Changing a minibinder against a Sphingobacteriaceae cupin domain-containing protein

The target is a cupin domain-containing protein from Sphingobacteriaceae.

Target sequence: MIEKIIKENCVLATIIKSAFKAEGIVFFTAPELPQQMGYMNRPKGYLINAHRHNHEEIVVKQSCETLIVRKGSVKVFLYDEADNFFAETTIETGDVMLLSGYGHGFEMLEDSELIEIKQGPYSGDQYNLPLNVHSTKSCHG

Starting binder sequence: MIKILYRNAKGEDYVVEVSEDPDSEDKRLLKVLIYRADDPDPDNAVLSGILRKDITTIDEIFDLALELAKLV

Modelled complex:
């Protein structure tokens, strides 16, 4: 299954669930997104000719992040373009999630291993804009 | 197959589902359902329809499904 979480014209997240299958090649991202996410399923012996991409200067105005869950279960808190809490969703072992540059937070629901792929270069600037914290433990009676 | 949680400009939450039509002999047909997120009963869907996946890419299916959701 492919899942998307969308507010109006803003795609906040795209999720490839671990059980997703298709033949050939499929892309899930708008062409202008600075990270492109696709899926490929080709038989043995299928050839992709050797090539490299033409390198032209690119202006990147949107910081995308891809998460691969190798093991575990993670609650993801999603924020809209105005930095308000929007929704929460869970990703599990084998899922892949692309975050399209909006606010987000995570809570590990169990011991988890993730691979994170972000937009580079790494600037060394550690100034993150804090958002209102959401978690399953935020309720107090 | 495909599930979209969509909030429109009015703040209304919809779910768009696209799946293989279980009642069809033609494996190239997809069923589209759009329903309110708080009322997931298929009988209460605000829109249902059929798409042909043999002439439509998955990107085009996403775009069409989102366009249909915007009309609701």
């Amino acid at each position: 299954m492919i899942e998307k979480i969308i507010k109006e014209n803003c795609v906040l997240a795209t999720i490839i669930k671990s059980a997703f299958k298709a033949e050939g090649i499929v892309f899930f991202t708008a062409p202008e997104l600075p990270q492109q996410m696709g899926y490929m399923n080709r038989p043995k012996g299928y050839l992709i000719n050797a090539h490299r991409h033409n390198h032209e200067e690119i202006v990147v105005k949107q910081s995308c992040e891809t998460l691969i869950v190798r093991k575990g279960s993670v609650k993801v808190f999603l924020y809209d373009e105005a930095d308000n809490f929007f929704a929460e969703t869970t990703i599990e072992t084998g899922d892949v999630m692309l975050l399209s540059g909006y606010g987000h937070g995570f809570e590990m629901l169990e011991d988890s291993e993730l691979i994170e792929i972000k937009q580079g270069p790494y600037s060394g600037d550690q100034y993150n804009l804090p958002l209102n914290v959401h978690s399953t433990k935020s309720c107090h009676g | 197959m495909i599930k979209i949680l969509y909030r429109n400009a009015k703040g209304e939450d919809y779910v768009v589902e696209v799946s293989e039509d279980p009642d069809s002999e033609d494996k190239r047909l997809l069923k589209v359902l759009i329903y309110r997120a708080d009322d997931p009963d298929p009988d209460n869907a605000v829109l249902s329809g059929i798409l042909r996946k043999d002439i439509t890419t998955i990107d085009e299916i996403f775009d069409l499904a989102l366009e249909l959701a915007k009309l609701v």

Every structure, gain, loss and tie described here is computed rather than measured.

The first mutant is K3R/R7Q, in the binder's first strand. K3 makes backbone hydrogen bonds with target I2 and K4 and packs against target M1; R7 bonds likewise with target I6 and E8 and touches target F86. Predicted affinity rises, and this becomes the working design. The strand pairing persists, and Q7 adds contact with target K7. Removing a positive charge beside that lysine may help, though neither change is tested alone.

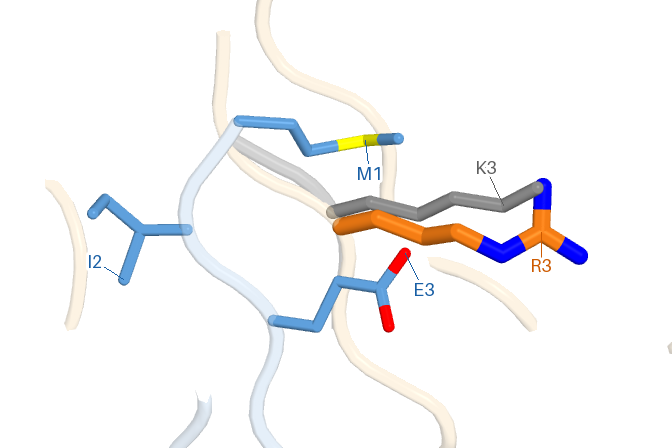
K3R near target M1, I2 and E3, with the old side chain gray, the new one orange and target residues blue. Here and below, any dashes link polar atoms that lie close in one sampled model; the text follows the consensus of the predictions, so the two can differ.

D59N changes a binder helix residue that only grazes target F27, F28 and T29. The predicted effect is neutral, and the change is set aside. N59 hydrogen-bonds to the backbone of target T29, apparently to little benefit.

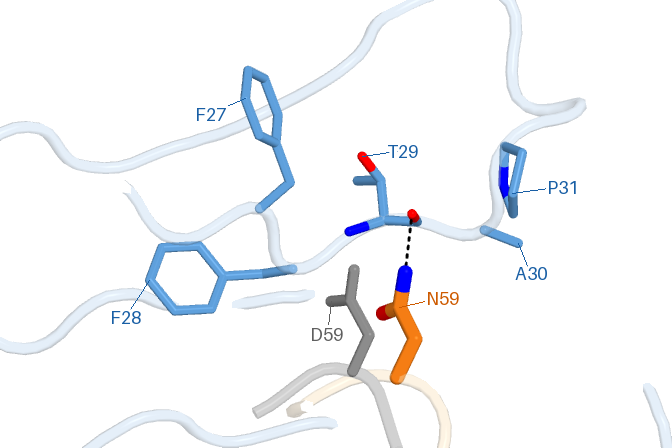
D59N beside target residues F27 through P31.

In I4V/L5K, binder I4 starts out against target K4 and I6, while L5 pairs with their backbones and packs on target I5. Predicted binding is weaker, so the working design stands. V4 loses target K4 and K5 loses target I5. The reduced packing probably outweighs a new salt bridge between binder R3 and target E3.

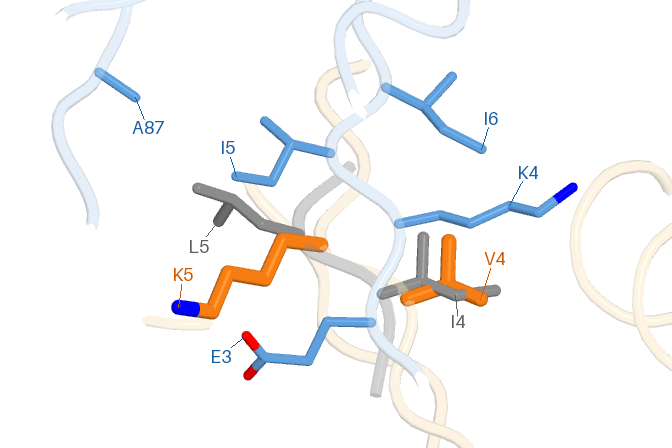
I4V/L5K with target E3, K4, I5, I6 and A87.

L5A/Y6R/Q7V/I58V alters binder L5 and Q7, both paired with the target strand, along with Y6, which lies against target I6 and E8, and helix residue I58, which rests on target V26 and F28. The mutant is far inferior by the score and is dropped. No reliable bound arrangement emerges. Losing several packing surfaces together is a plausible cause, but no single change can be blamed.

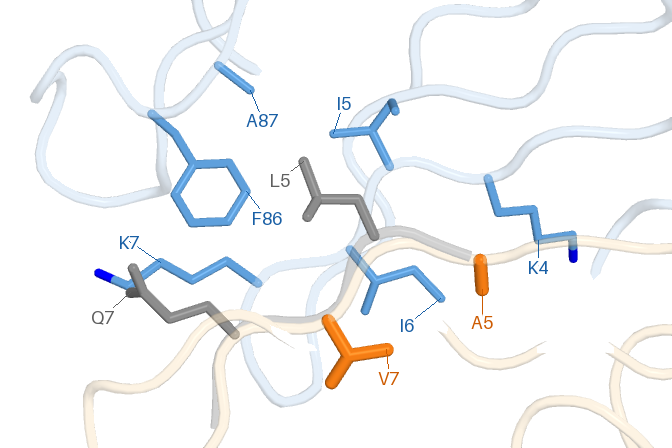
L5A and Q7V with target K4 through K7, F86 and A87.

Next comes L5R/D13N/I34V/D59N. Binder L5 packs on target I5, D59 skims the target around F28, and D13 and I34 have no stable target contact. The predicted effect is positive, and all four changes are carried forward. R5 keeps the strand pairing and I5 contact while adding a hydrogen bond to the backbone of target E88. N59 again bonds to target T29, and N13 and V34 stay off the interface. Since D59N alone was neutral, arginine is the likeliest contributor: its long stem can pack while its tip donates hydrogen bonds.

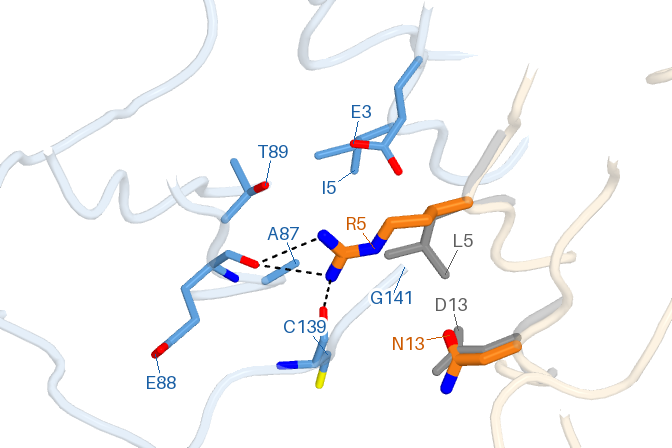
L5R and D13N, with target residues including I5, A87, E88 and T89.

K70R replaces a binder helix lysine that hydrogen-bonds to target N9. Predicted affinity holds steady, and lysine stays. Arginine makes the same bond, suggesting that either long donor serves.

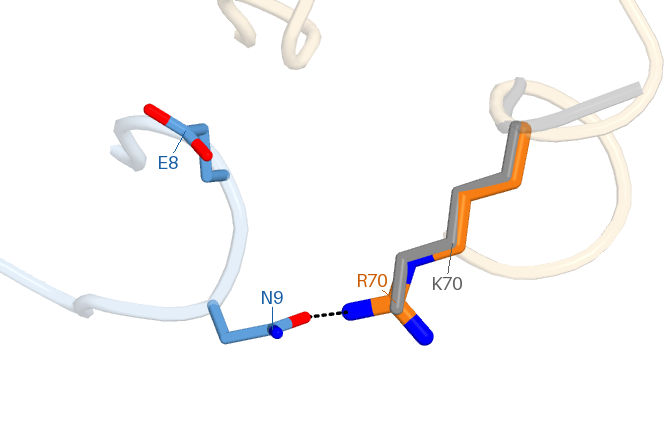
K70R beside target E8 and N9.

I2L changes a binder strand residue that just brushes the target's own I2. The mutant is level by the score and is not kept. Leucine packs more fully against that residue, evidently without adding much.

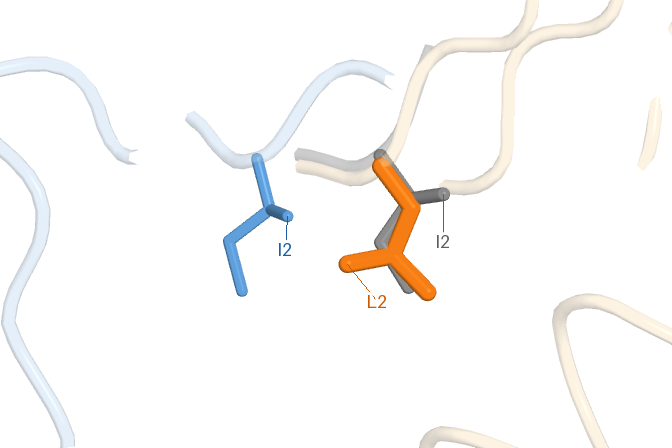
Binder change I2L beside target I2.

M1Q/I4Q/Y6N/I58V involves binder M1, backbone-bonded to target I2; I4 and Y6, both against target I6; and I58, against target I2, V26 and F28. Predicted affinity falls sharply, and the mutant is discarded. It has no dependable modelled placement. Polar amides at positions 4 and 6 probably cover the greasy I6 poorly, although the other changes may contribute.

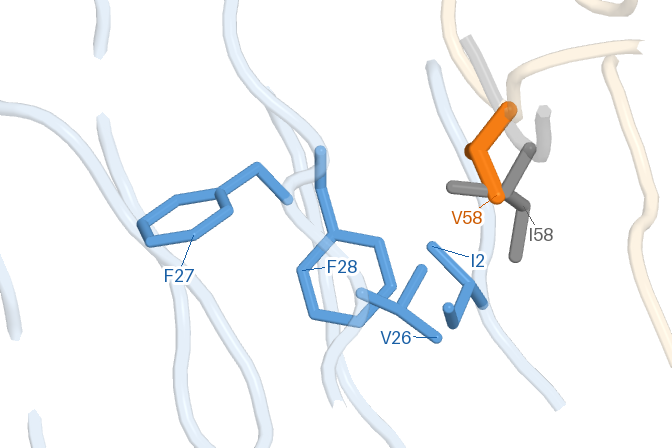
I58V with target I2, V26, F27 and F28.

I2A/L66A shortens binder I2, in slight contact with target I2, and helix residue L66, which packs on target I6. The predicted effect is strongly negative, so both originals remain. A2 still grazes its neighbor, but A66 has no lasting target contact, and binder K70 loses its bond to target N9. Stripping these hydrophobic side chains may both uncover target I6 and loosen the binder's fold.

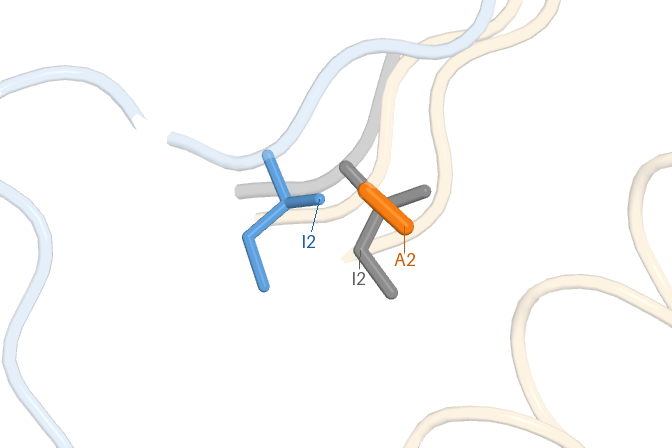
Binder change I2A beside target I2.

I2V trims the same lightly touching binder residue by one carbon. Predicted binding is unchanged, and isoleucine stays. Valine also just brushes target I2, so this position seems indifferent among medium-sized hydrophobic side chains.

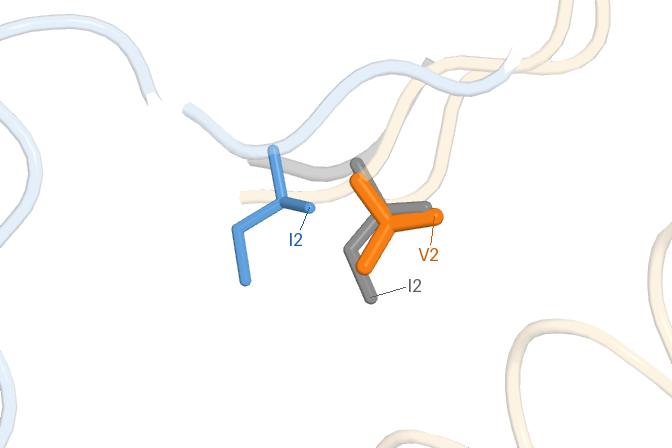
Binder change I2V beside target I2.

K27P/L68K changes a loop residue and a helix residue of the binder, neither in steady contact with the target. The predicted effect is neutral, and neither is adopted. The replacements also stay off the interface, which probably explains the tie.

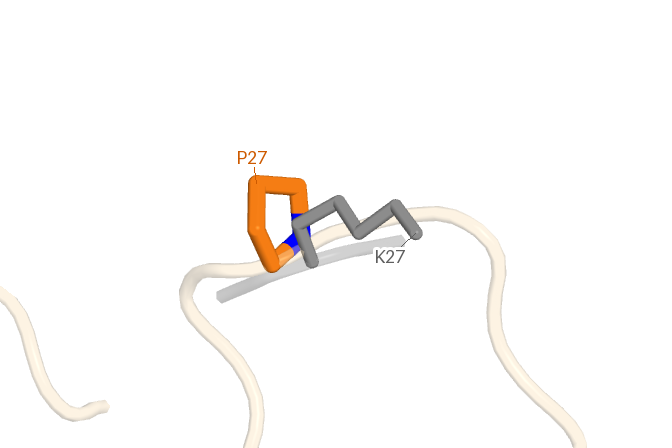
K27P, with no target residue close enough to draw.

S48D puts a negative charge in the binder's fourth strand, where serine has no consistent target partner. Predicted affinity stays about the same, and serine is retained. Aspartate finds no partner either.

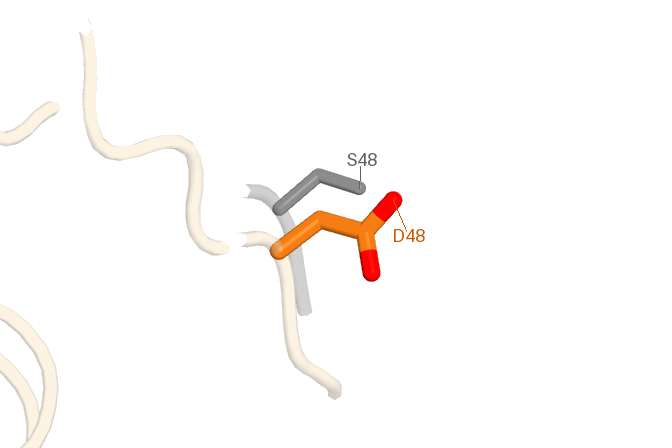
S48D, with no target residue near enough to show.

In Y6F/A9L, binder Y6 initially lies against target I6 and E8, and loop residue A9 against target E8. The mutant is inferior by the score and is left behind. Both replacements keep those contacts, so the contacts do not explain the loss. The charged E8 may prefer tyrosine's hydroxyl nearby, or tolerate a bulky leucine poorly.

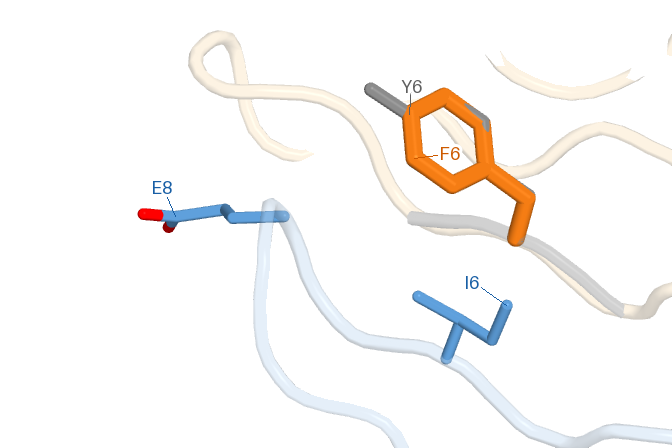
Y6F with target I6 and E8.

R3E/F62L reverses the charge of binder R3, which packs on target M1 and E3 and forms a salt bridge with the latter, and shrinks helix residue F62, which rests on target I2 and K4. Predicted binding is stronger, and this becomes the working design. Binder E3 keeps its backbone bonds but sits near the like-charged target E3, while L62 touches only target K4. Binder I4 gains target K4, and I58 trades target F28 for F20 and A22. Binder N59 now bonds to the backbone of target F27 instead of T29, and K70 loses target N9. The smaller leucine may let the helix settle differently, but the changes are not separated, and the salt bridge appears dispensable.

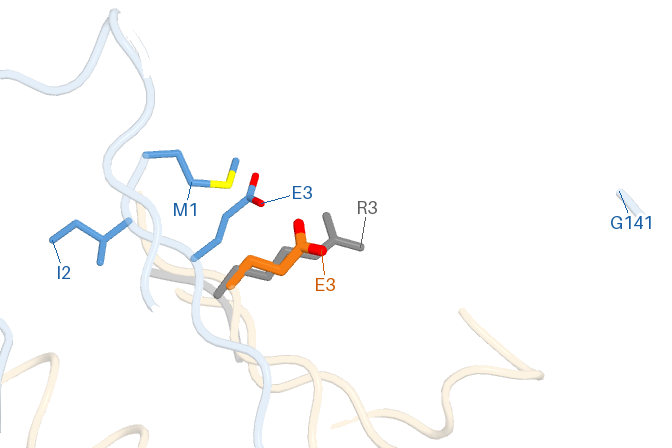
R3E with target M1, I2, E3 and G141.

Y6L/L62I replaces the binder ring lying on target I6 and E8 and the leucine touching target K4. Predicted affinity drops steeply, and the working design is unchanged. L6 no longer reaches target E8, while I62 keeps target K4. Binder I58 loses target A22, N59 switches back from target F27 to T29, and L66 gains target I6. Leucine may be too small a cover at position 6, and isoleucine, branched near its backbone, may suit the helix less well.

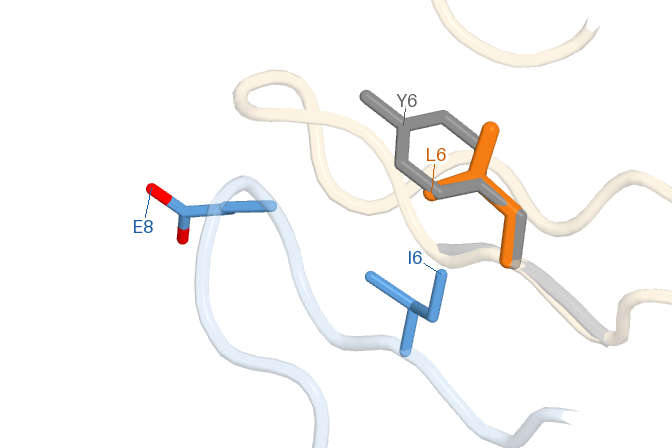
Y6L with target I6 and E8.

E3D/I4V/R5Q/Q7M runs along the binder's pairing strand. E3 bonds to the target backbone, I4 packs on target K4 and I6, R5 reaches target I5 and E88, and Q7 touches target K7 and F86. Predicted binding is much weaker, and the mutant is rejected. No trustworthy complex is obtained. Aspartate favors strands poorly, and shorter side chains at 4 and 5 may give up useful contacts, but these remain inferences.

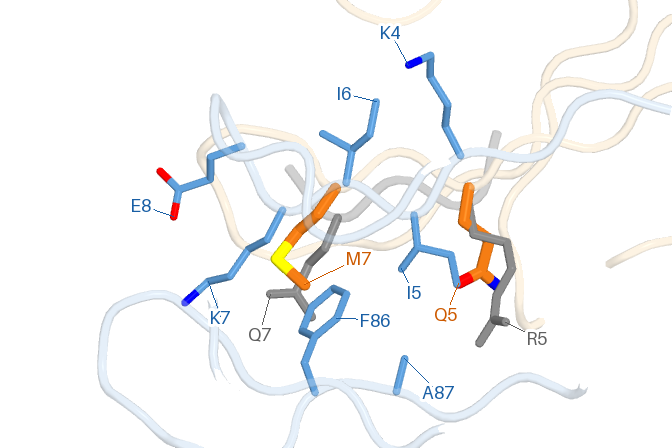
R5Q and Q7M laid onto the earlier design's pose, with target K4 through E8, F86 and A87.

L51V changes a residue in the binder's fourth strand that has no steady target contact. The mutant is superior by the score and is kept. V51 also stays off the interface, while binder I2 now packs on target I2 and I58 loses target F20. These shifts do not clearly explain the gain; valine's preference for strands may help the fold indirectly.

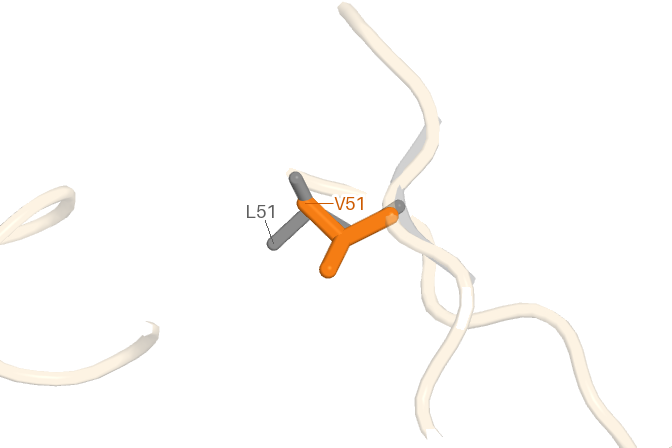
L51V, with no target residue close enough to draw.

That mutant is the best design overall, far superior to the start by the score and with a confidently predicted interface. Its net changes are K3E/L5R/R7Q/D13N/I34V/L51V/D59N/F62L.

Final binder sequence: MIEIRYQNAKGENYVVEVSEDPDSEDKRLLKVLVYRADDPDPDNAVLSGIVRKDITTINEILDLALELAKLV

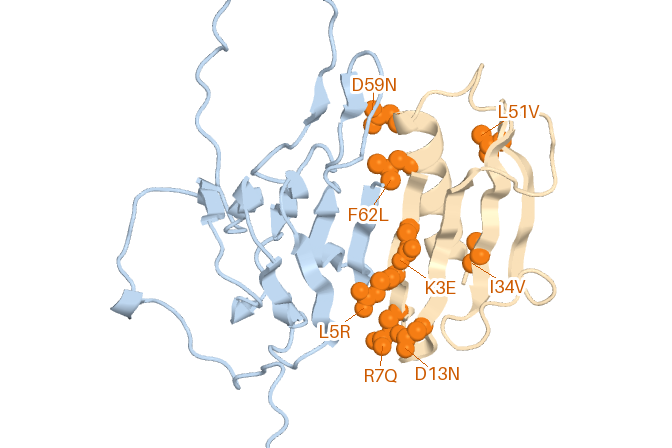
The final complex, with the target pale blue, the binder pale orange and side chains that differ from the start as orange spheres.

For this target, the predictions favor a binder strand whose positions 1, 3, 5 and 7 pair with the backbone of target I2, K4, I6 and E8. Along it, they favor isoleucine at 4 and tyrosine at 6 to cover target I6, arginine at 5 to span target I5 and the E88 backbone, and glutamine at 7 beside target K7 and F86. Position 2 accepts isoleucine, leucine or valine, position 3 needs no salt bridge, and a small alanine serves at 9.

On the binder's helix, the favored arrangement has hydrophobic I58 on target V26, the amide of N59 at the target F27 backbone, and L62 against target K4. L66 is worth retaining, though it has no steady target contact in the final model. The predictions disfavor shrinking several packing residues together, making positions 4 and 6 small and polar, and replacing Y6. Most of these preferences come from combined changes, so they support the set more firmly than any one residue.